# Side-chain replacements in a nanobody against a DNA-binding helix-turn-helix protein

The target was a DNA-binding helix-turn-helix protein, with the sequence: MDNVKFSLAAARVNAGYTQAEVAKMLHKTPQTIVNWENGRSPIDTANFVFLCELYKVPQSFIFVPSKST

The starting nanobody, numbered sequentially along its chain, was: QVQLQESGGGLVQAGDSLRLSCAASGRTSSYFSMGWFRQAPGKEREFVAGINATGRITHYADFVKGRFTISRDNVKNTVYLQMNSLKPEDTAVYYCAAALFIAEIKNPNGQIYWGQGTQVTVSS

A model of the two together, with the target as the first chain:
Amino acid sequence: MDNVKFSLAAARVNAGYTQAEVAKMLHKTPQTIVNWENGRSPIDTANFVFLCELYKVPQSFIFVPSKST
Amino acid sequence: QVQLQESGGGLVQAGDSLRLSCAASGRTSSYFSMGWFRQAPGKEREFVAGINATGRITHYADFVKGRFTISRDNVKNTVYLQMNSLKPEDTAVYYCAAALFIAEIKNPNGQIYWGQGTQVTVSS
């Protein structure tokens, strides 16, 4: 089994999306996407599942930063 | 592991068209970027075209000059290379390749899966 982990940002770039495009699809601001990707805000499960389907990356391949700040 | 099976090669005349197919199988194969390389006798294997898993990013070698088009069908997990206006210089074994990142297709550095190749021969 592959142990490769994408950052959330790497998965987006590899899929061919900008932060603004993803934000529009989710009815969020680009800053929300930025904050998820750099770990400033936790991403909820529903949005995480949606992003993995959009980016065509299994959830187990994504490393999501976990910050309590 | 990813397994790749090419098909569609053959003997054609200059100016003809040919469509190559590459079927990918394996647990994670639908998440892979895919591409085509070719190798003529006595030459190094060279990049032809690549497409990422979502199909939103495509790359072509300069010698393609709009003659070839890469596409994918994610339901069938198959990548195609439509080759138009074929020239004798296009004669080669064409290899399908797969990697997680599209950048690794263009500049293979280790984590590339290869098919067995399919012969394309273009006669005058």
């Amino acid at each position: 089994m592959d142990n490769v982990k994408f950052s959330l940002a790497a998965a987006r770039v590899n899929a061919g999306y900008t932060q603004a495009e993803v934000a529009k699809m989710l009815h969020k601001t680009p800053q929300t996407i930025v904050n998820w990707e750099n770990g400033r805000s936790p991403i909820d499960t529903a949005n995480f599942v949606f992003l993995c389907e959009l980016y065509k990356v299994p959830q187990s391949f994504i490393f999501v930063p976990s910050k309590s700040t | 592991q990813v397994q790749l099976q090419e098909s569609g090669g053959g003997l054609v005349q200059a100016g003809d068209s040919l469509r190559l197919s590459c079927a990918a199988s394996g647990r994670t194969s639908s998440y892979f970027s895919m591409g085509w390389f070719r190798q003529a006798p006595g030459k190094e294997r060279e990049f032809v075209a690549g497409i990422n898993a979502t199909g939103r990013i495509t790359h072509y070698a300069d010698f393609v000059k709009g003659r070839f088009t890469i596409s994918r069908d994610n339901v069938k997990n198959t990548v195609y290379l439509q080759m138009n206006s074929l020239k004798p210089e296009d004669t080669a074994v064409y290899y399908c390749a797969a990697a997680l990142f599209i950048a690794e297709i263009k500049n293979p550095n280790g984590q590339i899966y290869w098919g067995q190749g399919t012969q394309v021969t273009v006669s005058s």

All structures and effects on binding were computed predictions, and none was measured.

## CDR2 and the neighbouring CDR3 contact

With arginine in place of the binder's Asn52, in CDR2, interaction with the target was predicted to be disfavoured. Asn52 had hydrogen-bonded to the backbone of target Asn14 and Ala15, whereas the mutant could not be placed reliably. A short amide probably suited this close approach better than a long, charged chain.

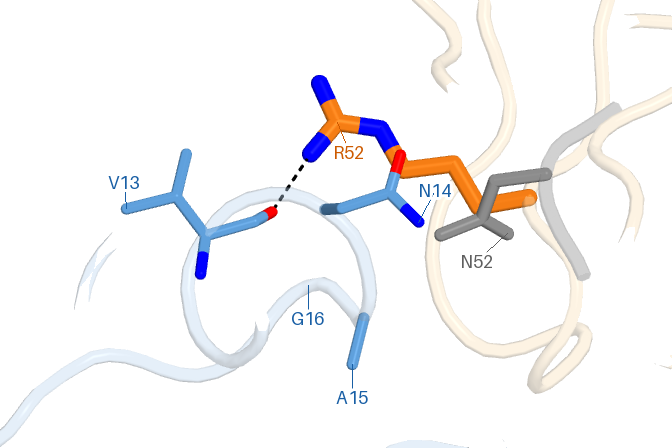
Arginine in place of Asn52 near target Asn14 and Ala15, with the old side chain gray, the new one orange and target residues blue. Each close-up shows one of several predicted models, with close polar atoms joined by dashes; the text counts only contacts that most of the models share.

Given tryptophan in place of Arg27, histidine in place of Asn52 and glycine in place of Ala53, the complex was expected to be less stable than the starting one. Arg27, in CDR1, had made no lasting contact, while Ala53 had rested against target Lys56. No dependable pose emerged. Loss of the Asn52 hydrogen bonds was a plausible cause, though not an isolated one.

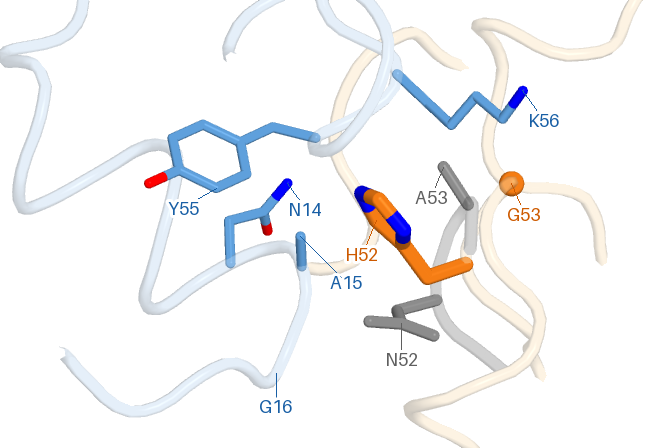
Histidine in place of Asn52 and glycine in place of Ala53, near target Asn14, Ala15 and Lys56.

Swapping in isoleucine in place of Phe101, in CDR3, left predicted binding about the same. The ring had touched target Phe6 and Asn14, and isoleucine kept only Phe6, suggesting that an aliphatic side chain could supply the useful hydrophobic contact. Phe101 was retained.

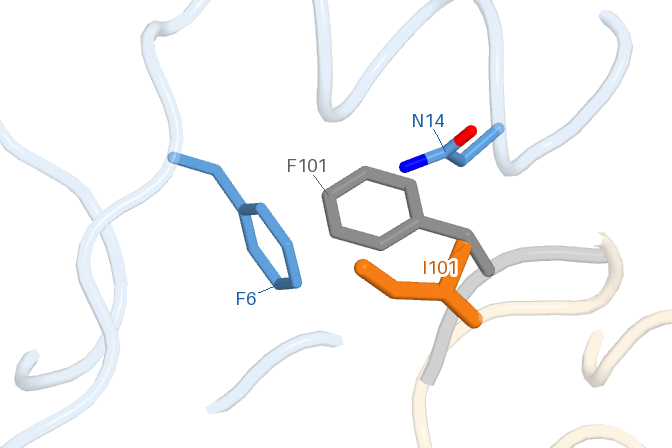
Isoleucine in place of Phe101, beside target Phe6 and Asn14.

Following the introduction of glycine in place of Ala53 and serine in place of Arg56, computed binding was reduced. Arg56 had lain against target Gly16 and Tyr17, hydrogen-bonded to the Gly16 backbone and formed a salt bridge with Glu21. Short, neutral serine could not supply that bridge, but the pose was uncertain and glycine may also have contributed.

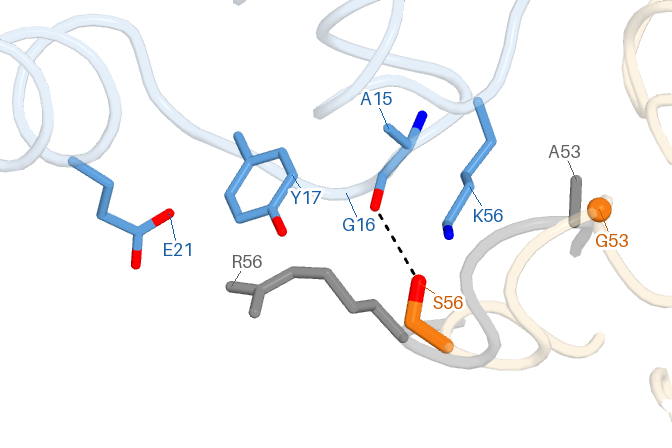
Serine in place of Arg56 and glycine in place of Ala53, near target Gly16, Glu21 and Lys56.

## CDR3 and the target's amino-terminal region

In the mutant with tyrosine in place of Leu100, predicted recognition of the target improved, making it the best design so far. Leucine had contacted target Phe6 and Phe61. Tyrosine kept both, reached Val4, hydrogen-bonded to Asp2 and made a backbone hydrogen bond to Asn14. Its ring appeared to cover more of this hydrophobic patch while offering a hydroxyl to the polar edge.

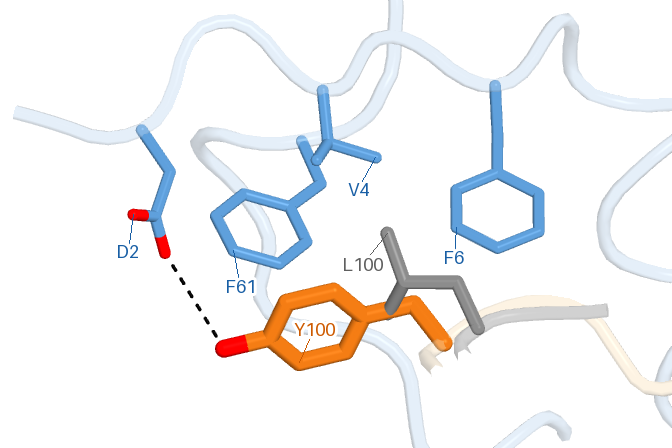
Tyrosine in place of Leu100, among target Asp2, Val4, Phe6 and Phe61.

With arginine in place of the new Tyr100, the modelled interaction was strongly disfavoured. No convincing arrangement replaced the tyrosine's contacts, presumably because a charged group was poorly accommodated among target Val4, Phe6 and Phe61.

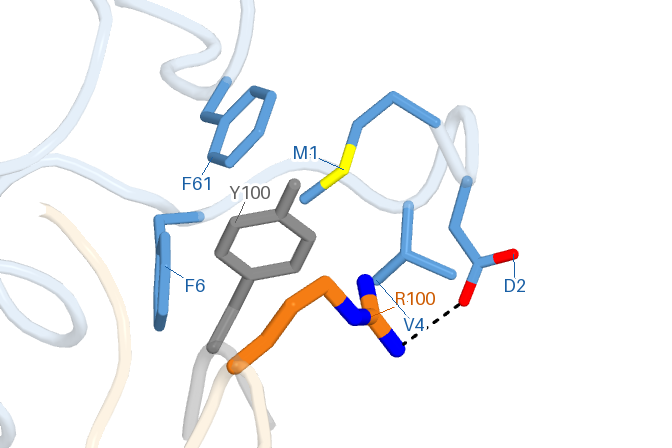
Arginine in place of Tyr100, near target Asp2, Val4, Phe6 and Phe61.

When the binder acquired alanine in place of Ser33, valine in place of Ile102 and isoleucine in place of Lys106, the complex was predicted to be far less stable. Ser33, in CDR1, had only grazed target Asn14. In CDR3, Ile102 had bonded to Asn14 through its backbone, and Lys106 had no persistent partner. These contacts did not explain so large a loss, and the mutant's pose was unresolved.

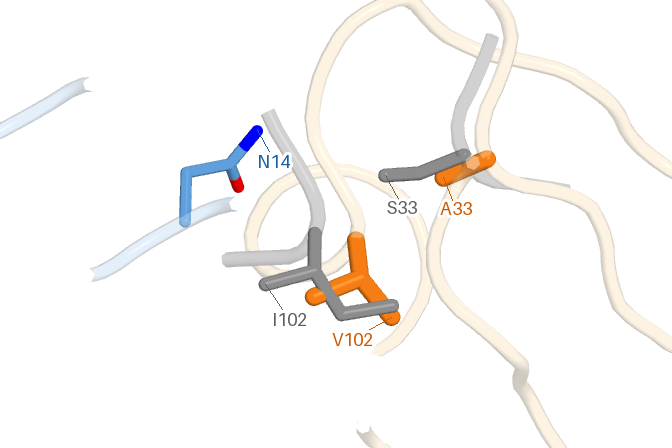
Valine in place of Ile102 and alanine in place of Ser33, beside target Asn14.

Swapping in isoleucine in place of Asn52, phenylalanine in place of Tyr100 and tyrosine in place of Phe101 gave a much weaker predicted binder, with no trustworthy pose. The replacements removed the amide that bonded to the target backbone, took the hydroxyl from position 100 and added one to a ring that had touched target Val4 and Phe6. Their separate costs remained unknown.

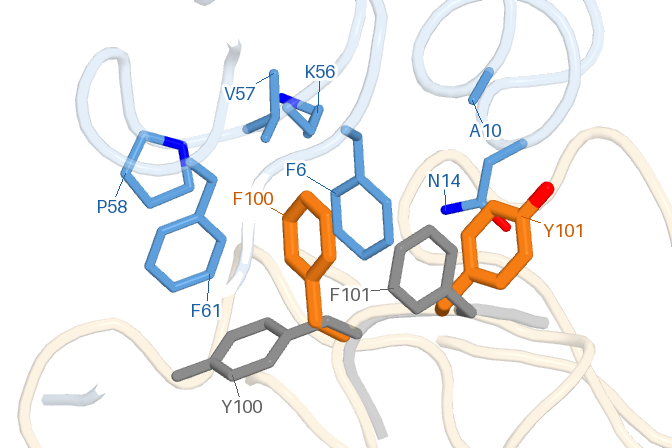
Phenylalanine in place of Tyr100 and tyrosine in place of Phe101, near target Phe6, Asn14 and Phe61.

After glycine was put in place of Ala99 and glutamine in place of Ile112, computed binding was enhanced, and both CDR3 replacements were carried forward. Neither original residue had touched the target consistently, nor did Gly99, and Gln112 only brushed target Met1. The binder's Ile102 now rested against Asn14, while Tyr100 no longer held target Asp2 or Phe6. The loop may have settled differently, but the contacts gave no clear explanation.

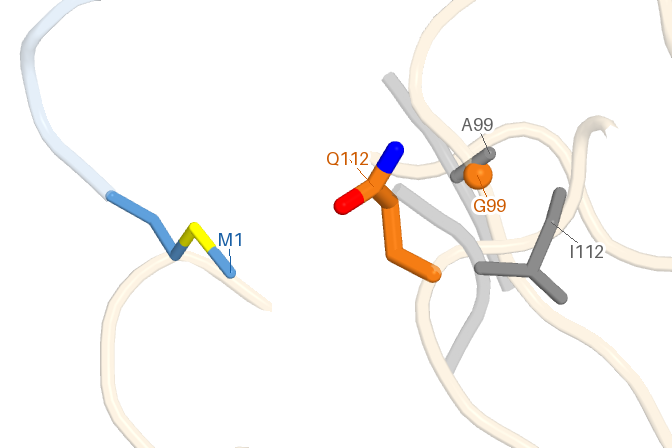
Glutamine in place of Ile112 and glycine in place of Ala99, with target Met1.

## The CDR2 polar contacts and the hydrophobic patch

With aspartate in place of Thr54 and methionine in place of Tyr100, the predicted interaction was strongly disfavoured relative to the new best design so far. Thr54 had hydrogen-bonded to the backbone of target Ala15 and nestled against Ala15, Tyr55 and Lys56. A charge in that close fit may have been costly, as may losing the ring against target Val4 and Phe61, but no reliable pose was obtained.

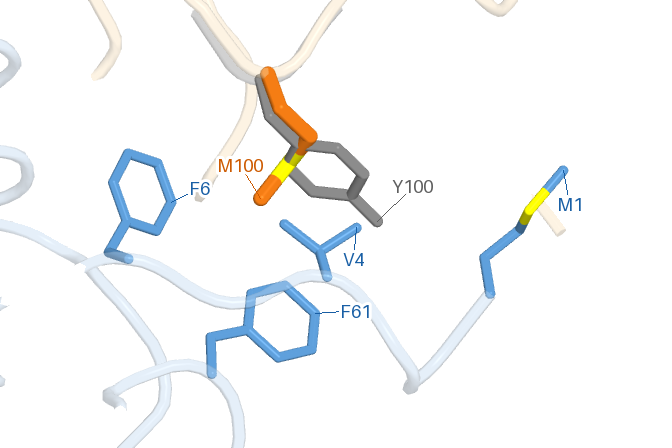
Methionine in place of Tyr100, laid onto the earlier design's pose near target Val4, Phe6 and Phe61.

Given tyrosine in place of Arg56, the complex was expected to be far less stable. Tyrosine still lay against target Tyr17 but lost the salt bridge to Glu21 and all contact with Gly16, including the hydrogen bond. This single replacement suggested that packing alone could not substitute for arginine's polar interactions.

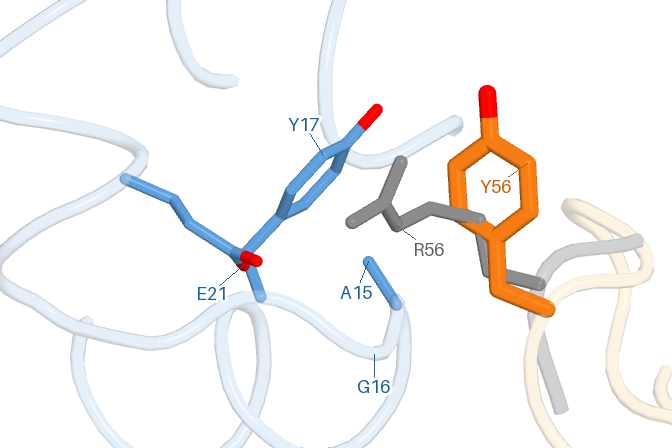
Tyrosine in place of Arg56, beside target Gly16, Tyr17 and Glu21.

Swapping in tryptophan in place of Tyr31, lysine in place of Arg56 and tryptophan in place of Tyr100 gave a weaker predicted binder. In CDR1, Trp31 kept target Lys56 and Pro58 but lost Val57, whereas Trp100 preserved the contacts of Tyr100. The binder's new lysine touched Gly16 and Tyr17 without the hydrogen bond or salt bridge, hinting that positive charge alone was insufficient there.

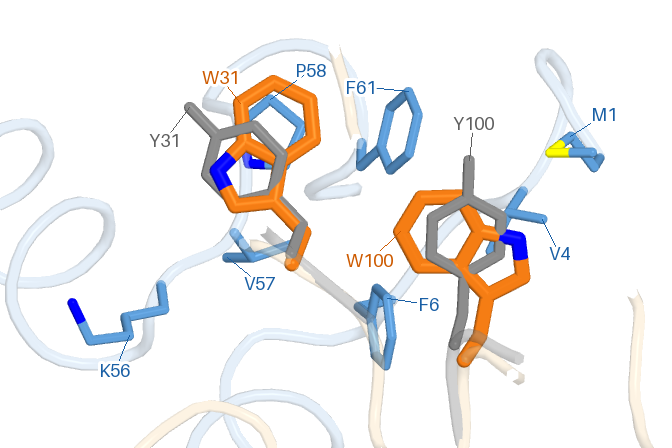
Tryptophan in place of both Tyr100 and Tyr31, near target Val4, Lys56, Val57, Pro58 and Phe61.

Following the introduction of glutamate in place of Thr54, isoleucine in place of Arg56 and tryptophan in place of Tyr100, modelled binding was greatly reduced. The mutant had no well-defined position on the target. Because Trp100 had kept its contacts in the preceding mutant, the CDR2 replacements seemed the likelier cause: they removed the partner of target Glu21 and added a negative charge to the loop.

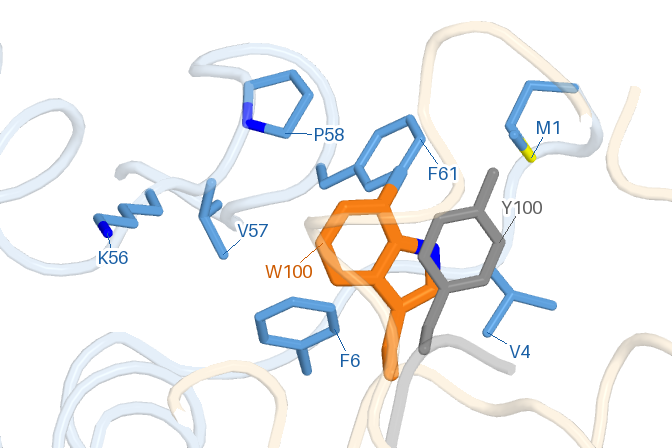
Tryptophan in place of Tyr100, near target Val4, Phe6 and Phe61.

## Contacts across the three loops

In the mutant with histidine in place of Tyr100 and glutamate in place of Ile102, predicted recognition was far poorer than in the best design so far. His100 kept target Val4 and Phe61 and gained a hydrogen bond to Asp2, but lost the backbone bond to Asn14. Glu102 retained the isoleucine's contacts with Asn14, while the binder's Tyr31 lost target Val57. Greater polarity beside a hydrophobic surface may have cost more than these modest changes implied.

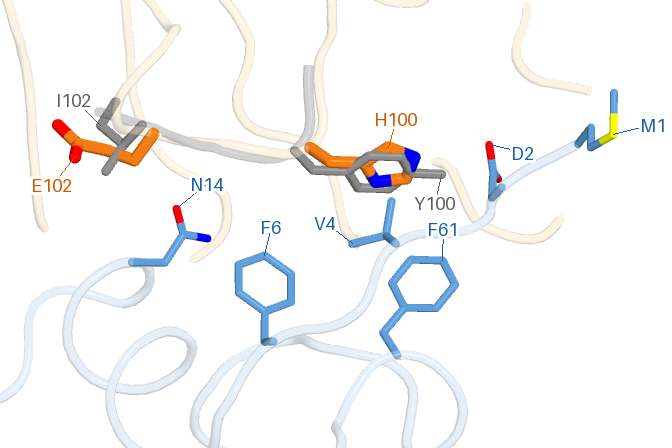
Histidine in place of Tyr100 and glutamate in place of Ile102, near target Asp2, Val4, Asn14 and Phe61.

With glutamate in place of Tyr31 and asparagine in place of Arg56, the computed interaction was strongly disfavoured, and no credible pose remained. The mutant lacked both the ring that had covered target Lys56, Val57 and Pro58 and the charge that had paired with Glu21. Either loss could have mattered.

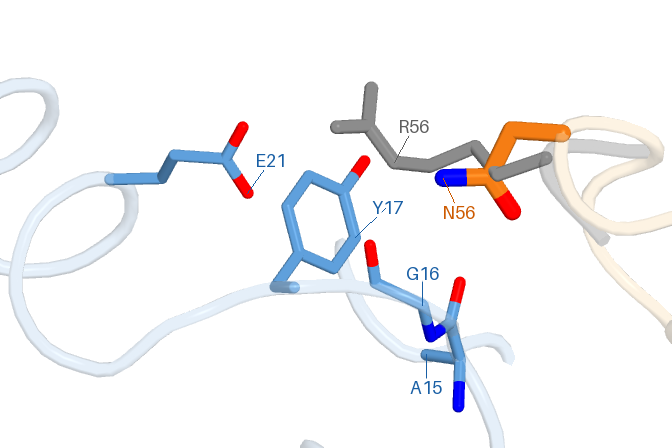
Asparagine in place of Arg56, laid onto the earlier design's pose near target Gly16, Tyr17 and Glu21.

When the binder acquired valine in place of Ile57, leucine in place of Tyr100 and phenylalanine in place of Ile102, the complex was predicted to be more stable, and all three were kept. Leu100 gave up target Val4 and Asn14 but contacted Lys5, Phe6 and Phe61, and the binder's Phe101 also reached Lys5. Phe102 kept only the backbone bond to Asn14. In CDR2, Val57 touched target Gly16 more lightly than isoleucine had, Arg56 stopped packing against Gly16, and Ala53 left target Lys56. Since tyrosine had earlier outperformed leucine, the preference at position 100 may have depended on its neighbours, or the other replacements may have carried the gain.

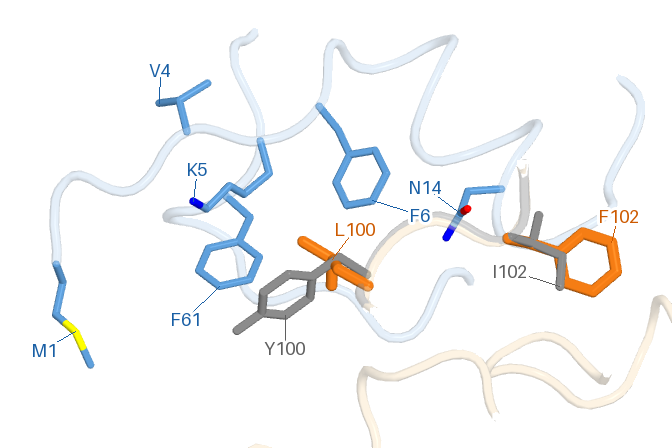
Leucine in place of Tyr100 and phenylalanine in place of Ile102, near target Lys5, Phe6, Asn14 and Phe61.

## The whole interface

The best design overall differed from the start by Val57, Gly99, Phe102 and Gln112. Its predicted binding was far better, although the interface was modelled with only moderate confidence.

Its sequence was: QVQLQESGGGLVQAGDSLRLSCAASGRTSSYFSMGWFRQAPGKEREFVAGINATGRVTHYADFVKGRFTISRDNVKNTVYLQMNSLKPEDTAVYYCAAGLFFAEIKNPNGQQYWGQGTQVTVSS

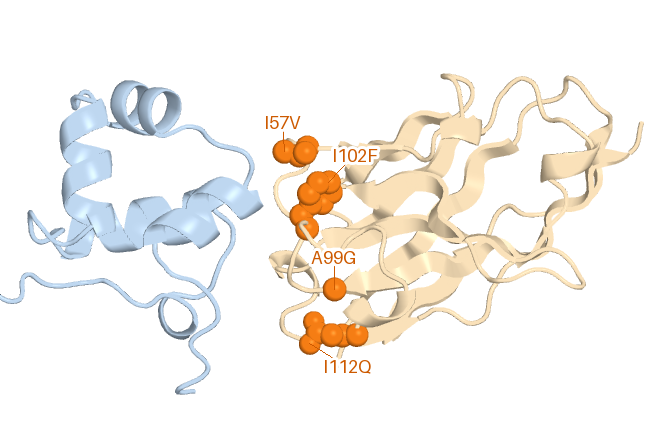
The final complex, with the target pale blue, the binder pale orange and side chains that differ from the start as orange spheres.

The predictions favoured a binder with precise polar contacts in CDR2: a short amide at position 52 for the backbone of target Asn14 and Ala15, a small neutral threonine at 54 for Ala15, and arginine at 56 for Gly16 and Glu21. Hydrophobic contacts completed the interface, with tyrosine at 31 against target Lys56 to Pro58, leucine or tyrosine at 100 against the patch around Phe61, and phenylalanine or isoleucine at 101 against Phe6. Position 102, isoleucine or phenylalanine in the favoured designs, held Asn14 through its backbone.

Single replacements argued for avoiding arginine at 52 or 100 and tyrosine at 56. The predictions also disfavoured every other mutant lacking Asn52 or Arg56, and those with acidic residues at 31, 54 or 102, although that evidence came only from combined replacements.